The target is a FlgD/Vpr Ig-like domain-containing protein from Ignavibacteria.

Target sequence: MTAPISISSIAFNPIDNELWTSIYTTSTGKDRIYKLDKLTGDTIRIGQTGFNIVTNGIAFDENGNLFGVTGLASQINNLISINTSTGVGTLIGATGLKHLTDIAYLAIKPTSVKSDQSTVPSQYSLKQNYPNPFNPSTTIEFALPVSAKVKVKVYNLLGQTVKVIYDGGKDVGYHKLNWNSDDVNGNSVSSGIYFYELSAAGIDGSEFTQMKKMILIK

Starting binder: MKKYSVFEIDKKTGKITFSKVDDPKKLFFELSEKYPDSKEIDIQKVGENYIIVMPEEDKTFVIIKLEN

The two are predicted to dock like this:
Amino acid sequence: MTAPISISSIAFNPIDNELWTSIYTTSTGKDRIYKLDKLTGDTIRIGQTGFNIVTNGIAFDENGNLFGVTGLASQINNLISINTSTGVGTLIGATGLKHLTDIAYLAIKPTSVKSDQSTVPSQYSLKQNYPNPFNPSTTIEFALPVSAKVKVKVYNLLGQTVKVIYDGGKDVGYHKLNWNSDDVNGNSVSSGIYFYELSAAGIDGSEFTQMKKMILIK
Amino acid sequence: MKKYSVFEIDKKTGKITFSKVDDPKKLFFELSEKYPDSKEIDIQKVGENYIIVMPEEDKTFVIIKLEN
Repeated sequence: MTAPISISSIAFNPIDNELWTSIYTTSTGKDRIYKLDKLTGDTIRIGQTGFNIVTNGIAFDENGNLFGVTGLASQINNLISINTSTGVGTLIGATGLKHLTDIAYLAIKPTSVKSDQSTVPSQYSLKQNYPNPFNPSTTIEFALPVSAKVKVKVYNLLGQTVKVIYDGGKDVGYHKLNWNSDDVNGNSVSSGIYFYELSAAGIDGSEFTQMKKMILIK
Repeated sequence: MKKYSVFEIDKKTGKITFSKVDDPKKLFFELSEKYPDSKEIDIQKVGENYIIVMPEEDKTFVIIKLEN
């Protein structure tokens, strides 16, 4: 079972707006915390977490305390606190979940008592199209945790819009759209690489934008 | 004056390569040309910033909007 939280191993400290990341290096087996200077590219190695395992997501609380979620895809993920001066991690506890990539997932998803909305998404997501490669039609699936204004667009390799597949409101839930490898005029497009983009503006003020590659082979 | 900073993170080695670009969308498409056999490129916008993950290449790109 997968819990695909999309936030990667970066976070901005809300106190000073500095950029932090965790990097697990497979050649050494070390998991390290860094600060990155977004203006110069300078990197400051803070230190090793000490767990010798990937930290899939990091986040700051509002007071500048840094936390991480550790574990490989097949392992029970653990929540750690990370000392911002040394990089050293301290185990807070096991999450009981696998494939966590964002500790905010644990905080955002309080268990809904008596929820019979098991089909209601807990977060936005855009799935890889299927089939991929495709000819001439493919399905694009996405999830909305709230009702939203949605736009789904296809781009070519030059960044030009090929088609707007959907532009309008969609209710909370899971959605499917098809693309038949046509442009805005209904003309068939050539074989090649395209991108599809989901842009969603939720009624709660949330925003989500994600883009994925798809391959047309005629 | 470049508008975005780019950190290319090689997850295999931990090496970080820094550059700057004006248009992150051009980078998205250039990566597809550079790695034509990679089937997955996942690009997420986070505020004014972008994260690109290419799992088959063990690469992550962190793209940070510089001052408005």

All structures and binding outcomes here are computer predictions, not lab measurements.

## Trial 1

F7->V with I43->T, compared with the starting sequence, is predicted to reduce affinity. On binder strand 1, F7 lies against target L36, K38 and G41, while valine reaches only L36. On strand 3, T43 keeps its backbone pairing with target M211 but loses target F195. Lost hydrophobic coverage at either site could be responsible.

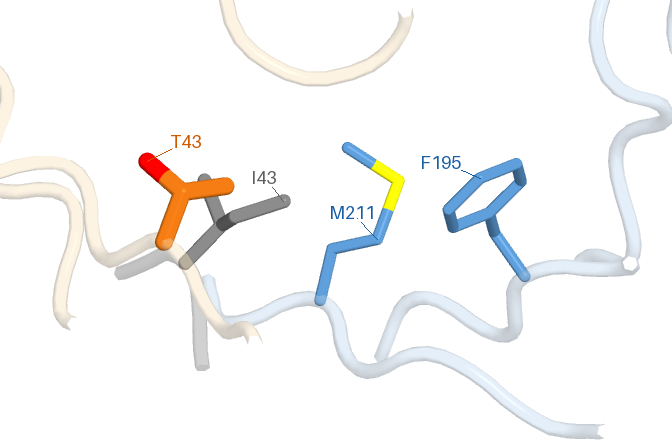
I43->T beside target F195 and M211, with the old side chain gray, the new one orange and target residues blue. The close-ups each come from a single predicted structure, whose polar contacts are dashed; the text goes by what most predictions agree on, which may be fewer bonds.

## Trial 2

The F7->K, F28->Y, F29->N, N49->V variant performs far worse than the parent sequence in the prediction. No reliable complex emerges. F7 loses its ring, as does helix residue F29, which covered target L157, G159 and F195. Polar replacements probably suit these patches poorly, though neither is tested alone.

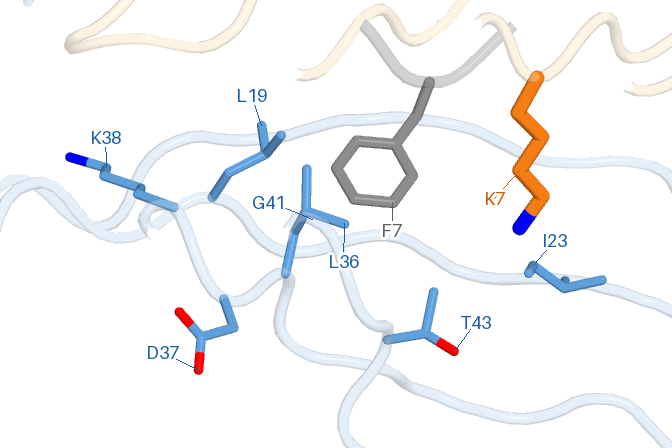
F7->K near target L36, K38 and G41.

## Trial 3

For E33->Q, K45->T and N49->G, the predicted binding verdict is favorable. In the helix, Q33 turns a glancing contact with target L157 into packing and a hydrogen bond to its backbone. T45 retains strand pairing with target T209 and adds another bond there, while G49 gives up a marginal contact. The extra bonds may explain the gain, and this becomes the parent sequence.

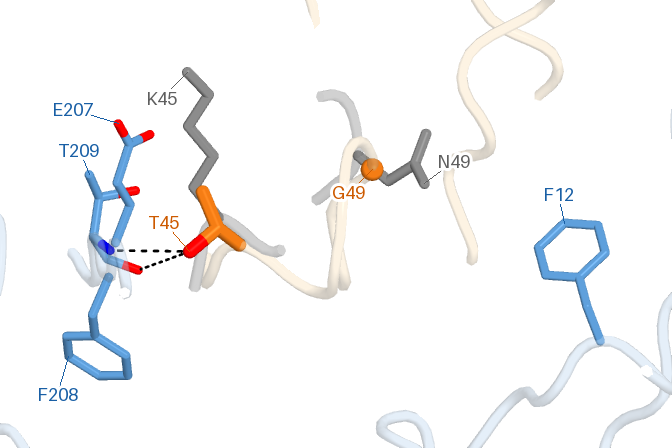
K45->T and N49->G with target F12, F208 and T209.

## Trial 4

Combining F7->Y, F29->M and I41->E is predicted to weaken binding relative to the parent sequence. Y7 adds a hydrogen bond to the backbone of target D37 but loses target L19, and M29 preserves the phenylalanine's contacts. On strand 3, E41 trades packing against target K213 for a salt bridge, which may be poor compensation for nonpolar contact.

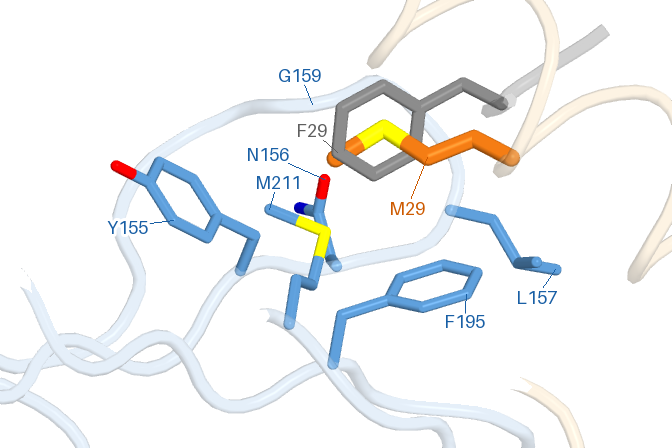
F29->M among target Y155, G159, F195 and M211.

## Trial 5

In the model, the Q33->E, V53->K variant outperforms the parent sequence and replaces it. Local contacts don't explain why: E33 loses the bond to target L157, and strand 4 position 53 has no stable target contact before or after. Elsewhere, binder S32 and Y35 gain backbone hydrogen bonds to target K213, so the benefit may be indirect.

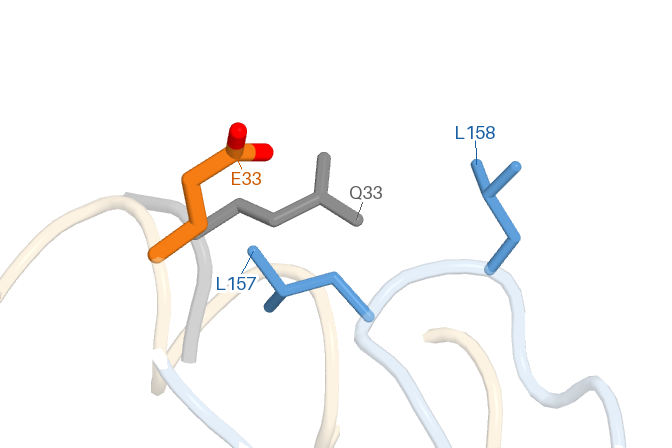
Q33->E beside target L157 and L158.

## Trial 6

With G14->F, S32->W and V46->T, the computed verdict is strongly unfavorable, and no dependable pose remains. Binder G14 and V46 only grazed the target, whereas helix residue S32 sat against target F195 and bonded to K213. Tryptophan may crowd that spot, or replacing the glycine may strain the fold.

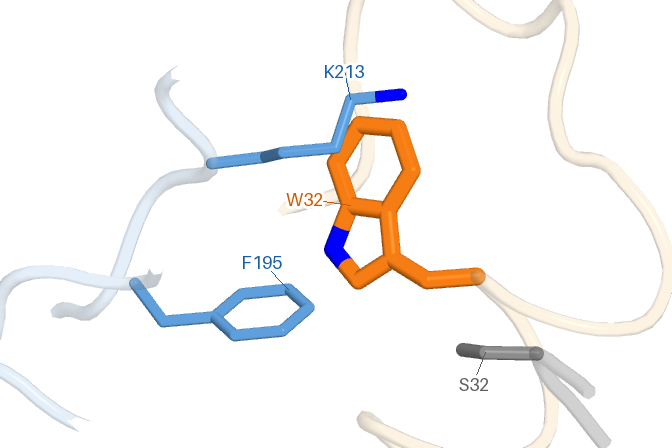
S32->W next to target F195 and K213.

## Trial 7

Together, K12->I, F29->M, I43->N and Q44->S are predicted to cut affinity sharply from the parent sequence's level. The complex is too uncertain to read new contacts. Binder I43 and Q44 had rested on target M211 and on F208 and Q210, respectively. Making one polar and shortening the other may undermine strand 3, but the cause isn't isolated.

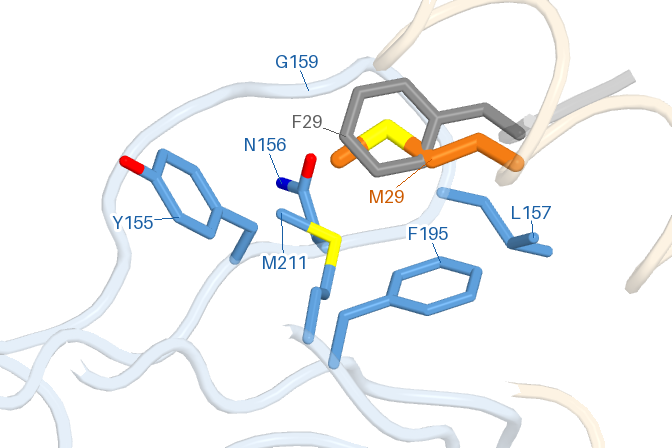
F29->M near target G159, F195 and M211.

## Trial 8

The I41->V, V46->S, D58->E variant is modelled to perform worse than the parent sequence. V41 keeps its backbone pairing and packing with target K213, S46 remains peripheral, and E58 gains a hydrogen bond to target T26. Binder E40 loses target Q128, but the contacts offer no clear explanation.

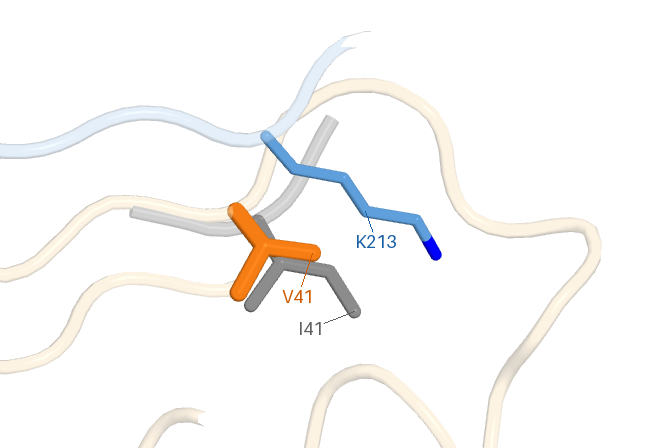
I41->V against target K213.

## Trial 9

Looking at K12->V, I43->L, T45->K and G49->N, the predicted verdict is favorable, making this the parent sequence. Loop residue V12 keeps the backbone bonds to target S27. L43 still pairs with target M211 but loses its packing there, K45 adds packing on target T209, and N49 skims target I10 and F12. These small shifts don't single out any mutation.

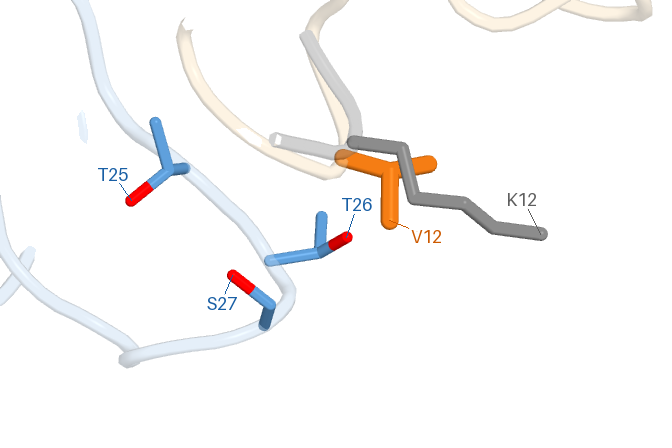
K12->V beside target T25, T26 and S27.

## Trial 10

K11->A with F29->P, compared with the parent sequence, is predicted to reduce affinity greatly. A11 retains the loop's backbone bond to target T26. P29 keeps target F195 and reaches L157 but loses G159 and M211, while binder S32 and Y35 lose their bonds to target K213. Proline, lacking a backbone NH, plausibly distorts the helix.

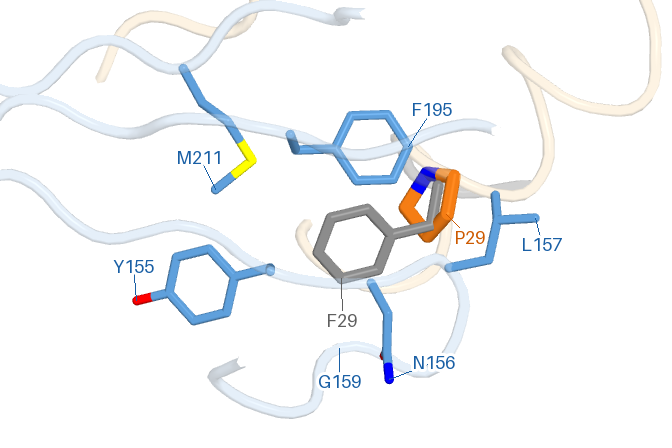
F29->P among target L157, G159, F195 and M211.

## Trial 11

The F7->Y, F29->M, D42->T variant performs on par with the parent sequence in the model and is not kept. Y7 bonds to the backbone of target D37 and K38, and M29 covers the same hydrophobic patch plus target Y155. T42 gives up a salt bridge to target K212 and a hydrogen bond to Q210 but packs against both. This tolerance points toward I41->E as the liability in trial 4.

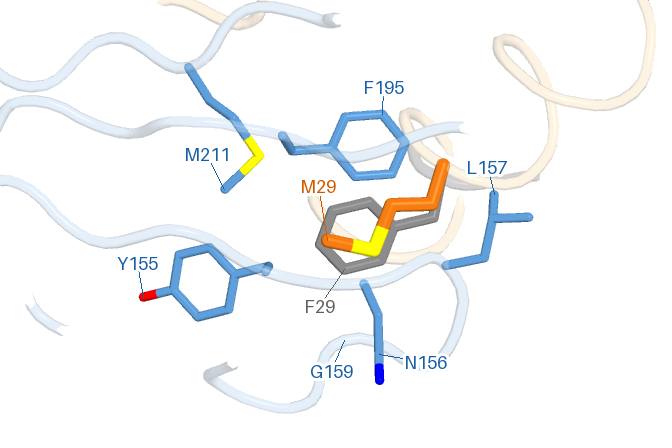
F29->M with target Y155, G159, F195 and M211.

## Trial 12

For I16->E and F28->Y, the expected effect on binding is unfavorable. On strand 2, I16 packed against target I23 and T43, whereas glutamate only brushes T43. Helix residue Y28 still covers target F195 and M211. Replacing a hydrophobic contact with a charge seems the likelier cost, though the new hydroxyl could contribute.

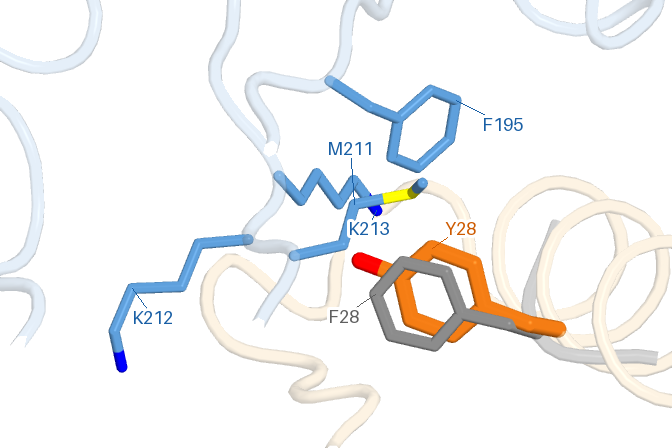
F28->Y against target F195 and M211.

## Trial 13

V12->K with K39->S is predicted to preserve affinity, and the parent sequence stays. Either residue at position 12 bonds to target S27 through its backbone, so the side chain probably matters little. Loop position 39 only grazes target Q128, N132 and K213 as lysine or serine.

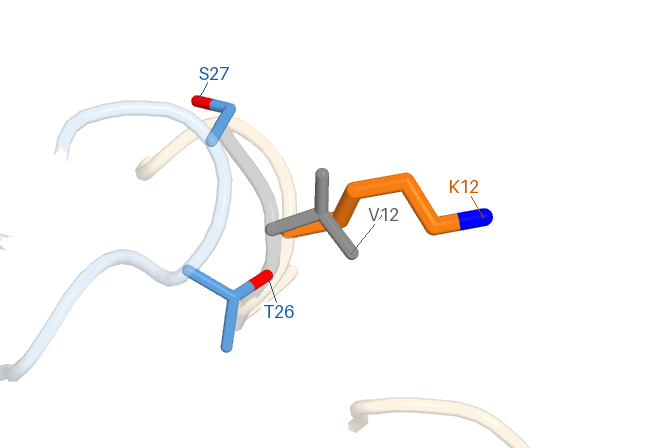
V12->K beside target T26 and S27.

## Trial 14

The F7->Y, I41->Y variant fares far worse than the parent sequence in the prediction. Y7 bonds much as in trial 11, so suspicion falls on Y41, which still touches target K213 but loses their backbone pairing. That bond also disappears in the neutral trials 11 and 13, so poor accommodation of the ring may matter more.

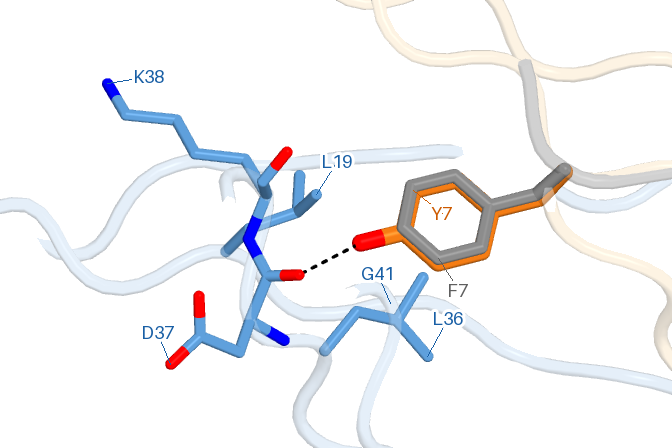
F7->Y near target L36, D37, K38 and G41.

## Trial 15

For F29->K, E33->G and I51->A, the modelled verdict is strongly unfavorable. K29 loses target M211 and brings a charge to target F195, G33 no longer packs on target L157, and A51 on strand 4 stays marginal. A charge on this hydrophobic patch and a helix-loosening glycine are both plausible causes.

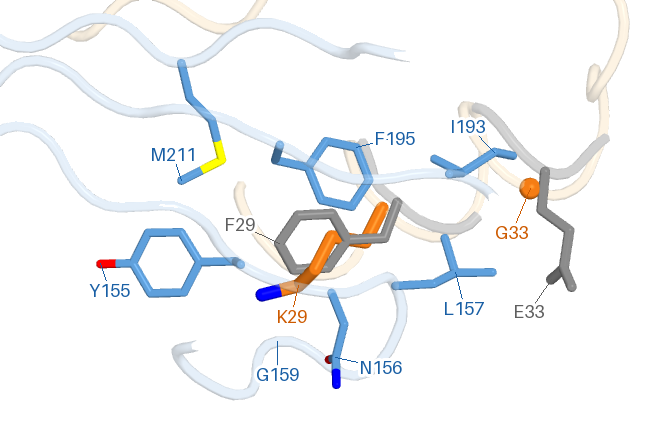
F29->K and E33->G near target L157, G159, F195 and M211.

## Trial 16

S5->E, V12->P and E40->P are predicted to lower affinity far below the parent sequence's. The binder shifts, pulling F7 off target L36, K38 and G41. E5 loses the strand 1 bond to target K38 and lands near a like charge, target D61. P12 loses target S27, perhaps because proline cannot donate a backbone hydrogen bond, and P40 hardly reaches target Q128.

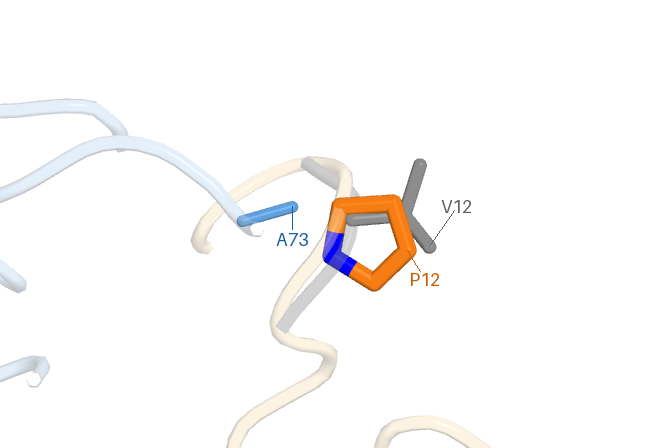
V12->P near target A73, with the old binder laid onto the new pose.

## Trial 17

The K25->N, F29->M variant is computed to match the parent sequence and is not kept. In the helix, N25 loses a salt bridge to target E197 and most contact with M211, while M29 still covers target G159 and F195. The salt bridge therefore looks dispensable.

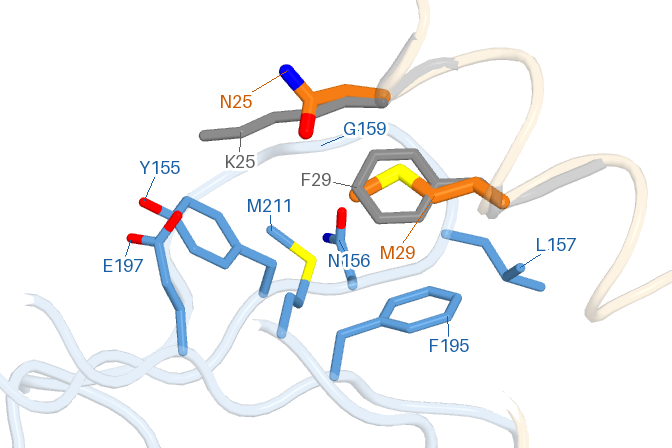
F29->M and K25->N near target F195, E197 and M211.

## What the target wants

The best design comes from trial 9 and is predicted to bind far better than the start, with a confidently modelled interface. After reversions, its net mutations are K12->V, I43->L and V53->K.

Final binder: MKKYSVFEIDKVTGKITFSKVDDPKKLFFELSEKYPDSKEIDLQKVGENYIIKMPEEDKTFVIIKLEN

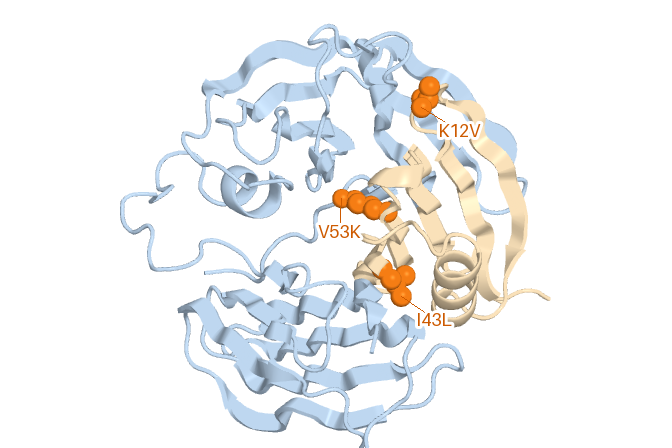
The final complex, with the target pale blue, the binder pale orange and side chains that differ from the start as orange spheres.

The predictions favor a binder that covers two hydrophobic regions. One takes an aromatic at binder position 7, against target L36, K38 and G41, supported by binder I9, I16, F18 and I64. The other, around target F195 and M211, takes F28 and either phenylalanine or methionine at binder position 29, with a small residue at 32.

Backbone pairing also carries the interface: binder 41, 43 and 45 with target K213, M211 and T209, and binder 11 and 12 with target T26 and S27. Isoleucine is favored at binder 41, and leucine or isoleucine at 43. The salt bridges from binder K25 and D42 appear optional.

Although every trial combines mutations, the predictions argue against charged or strongly polar residues at binder 7, 16, 29 and 43, bulky rings at 32 and 41, and proline in the helix or the paired loop.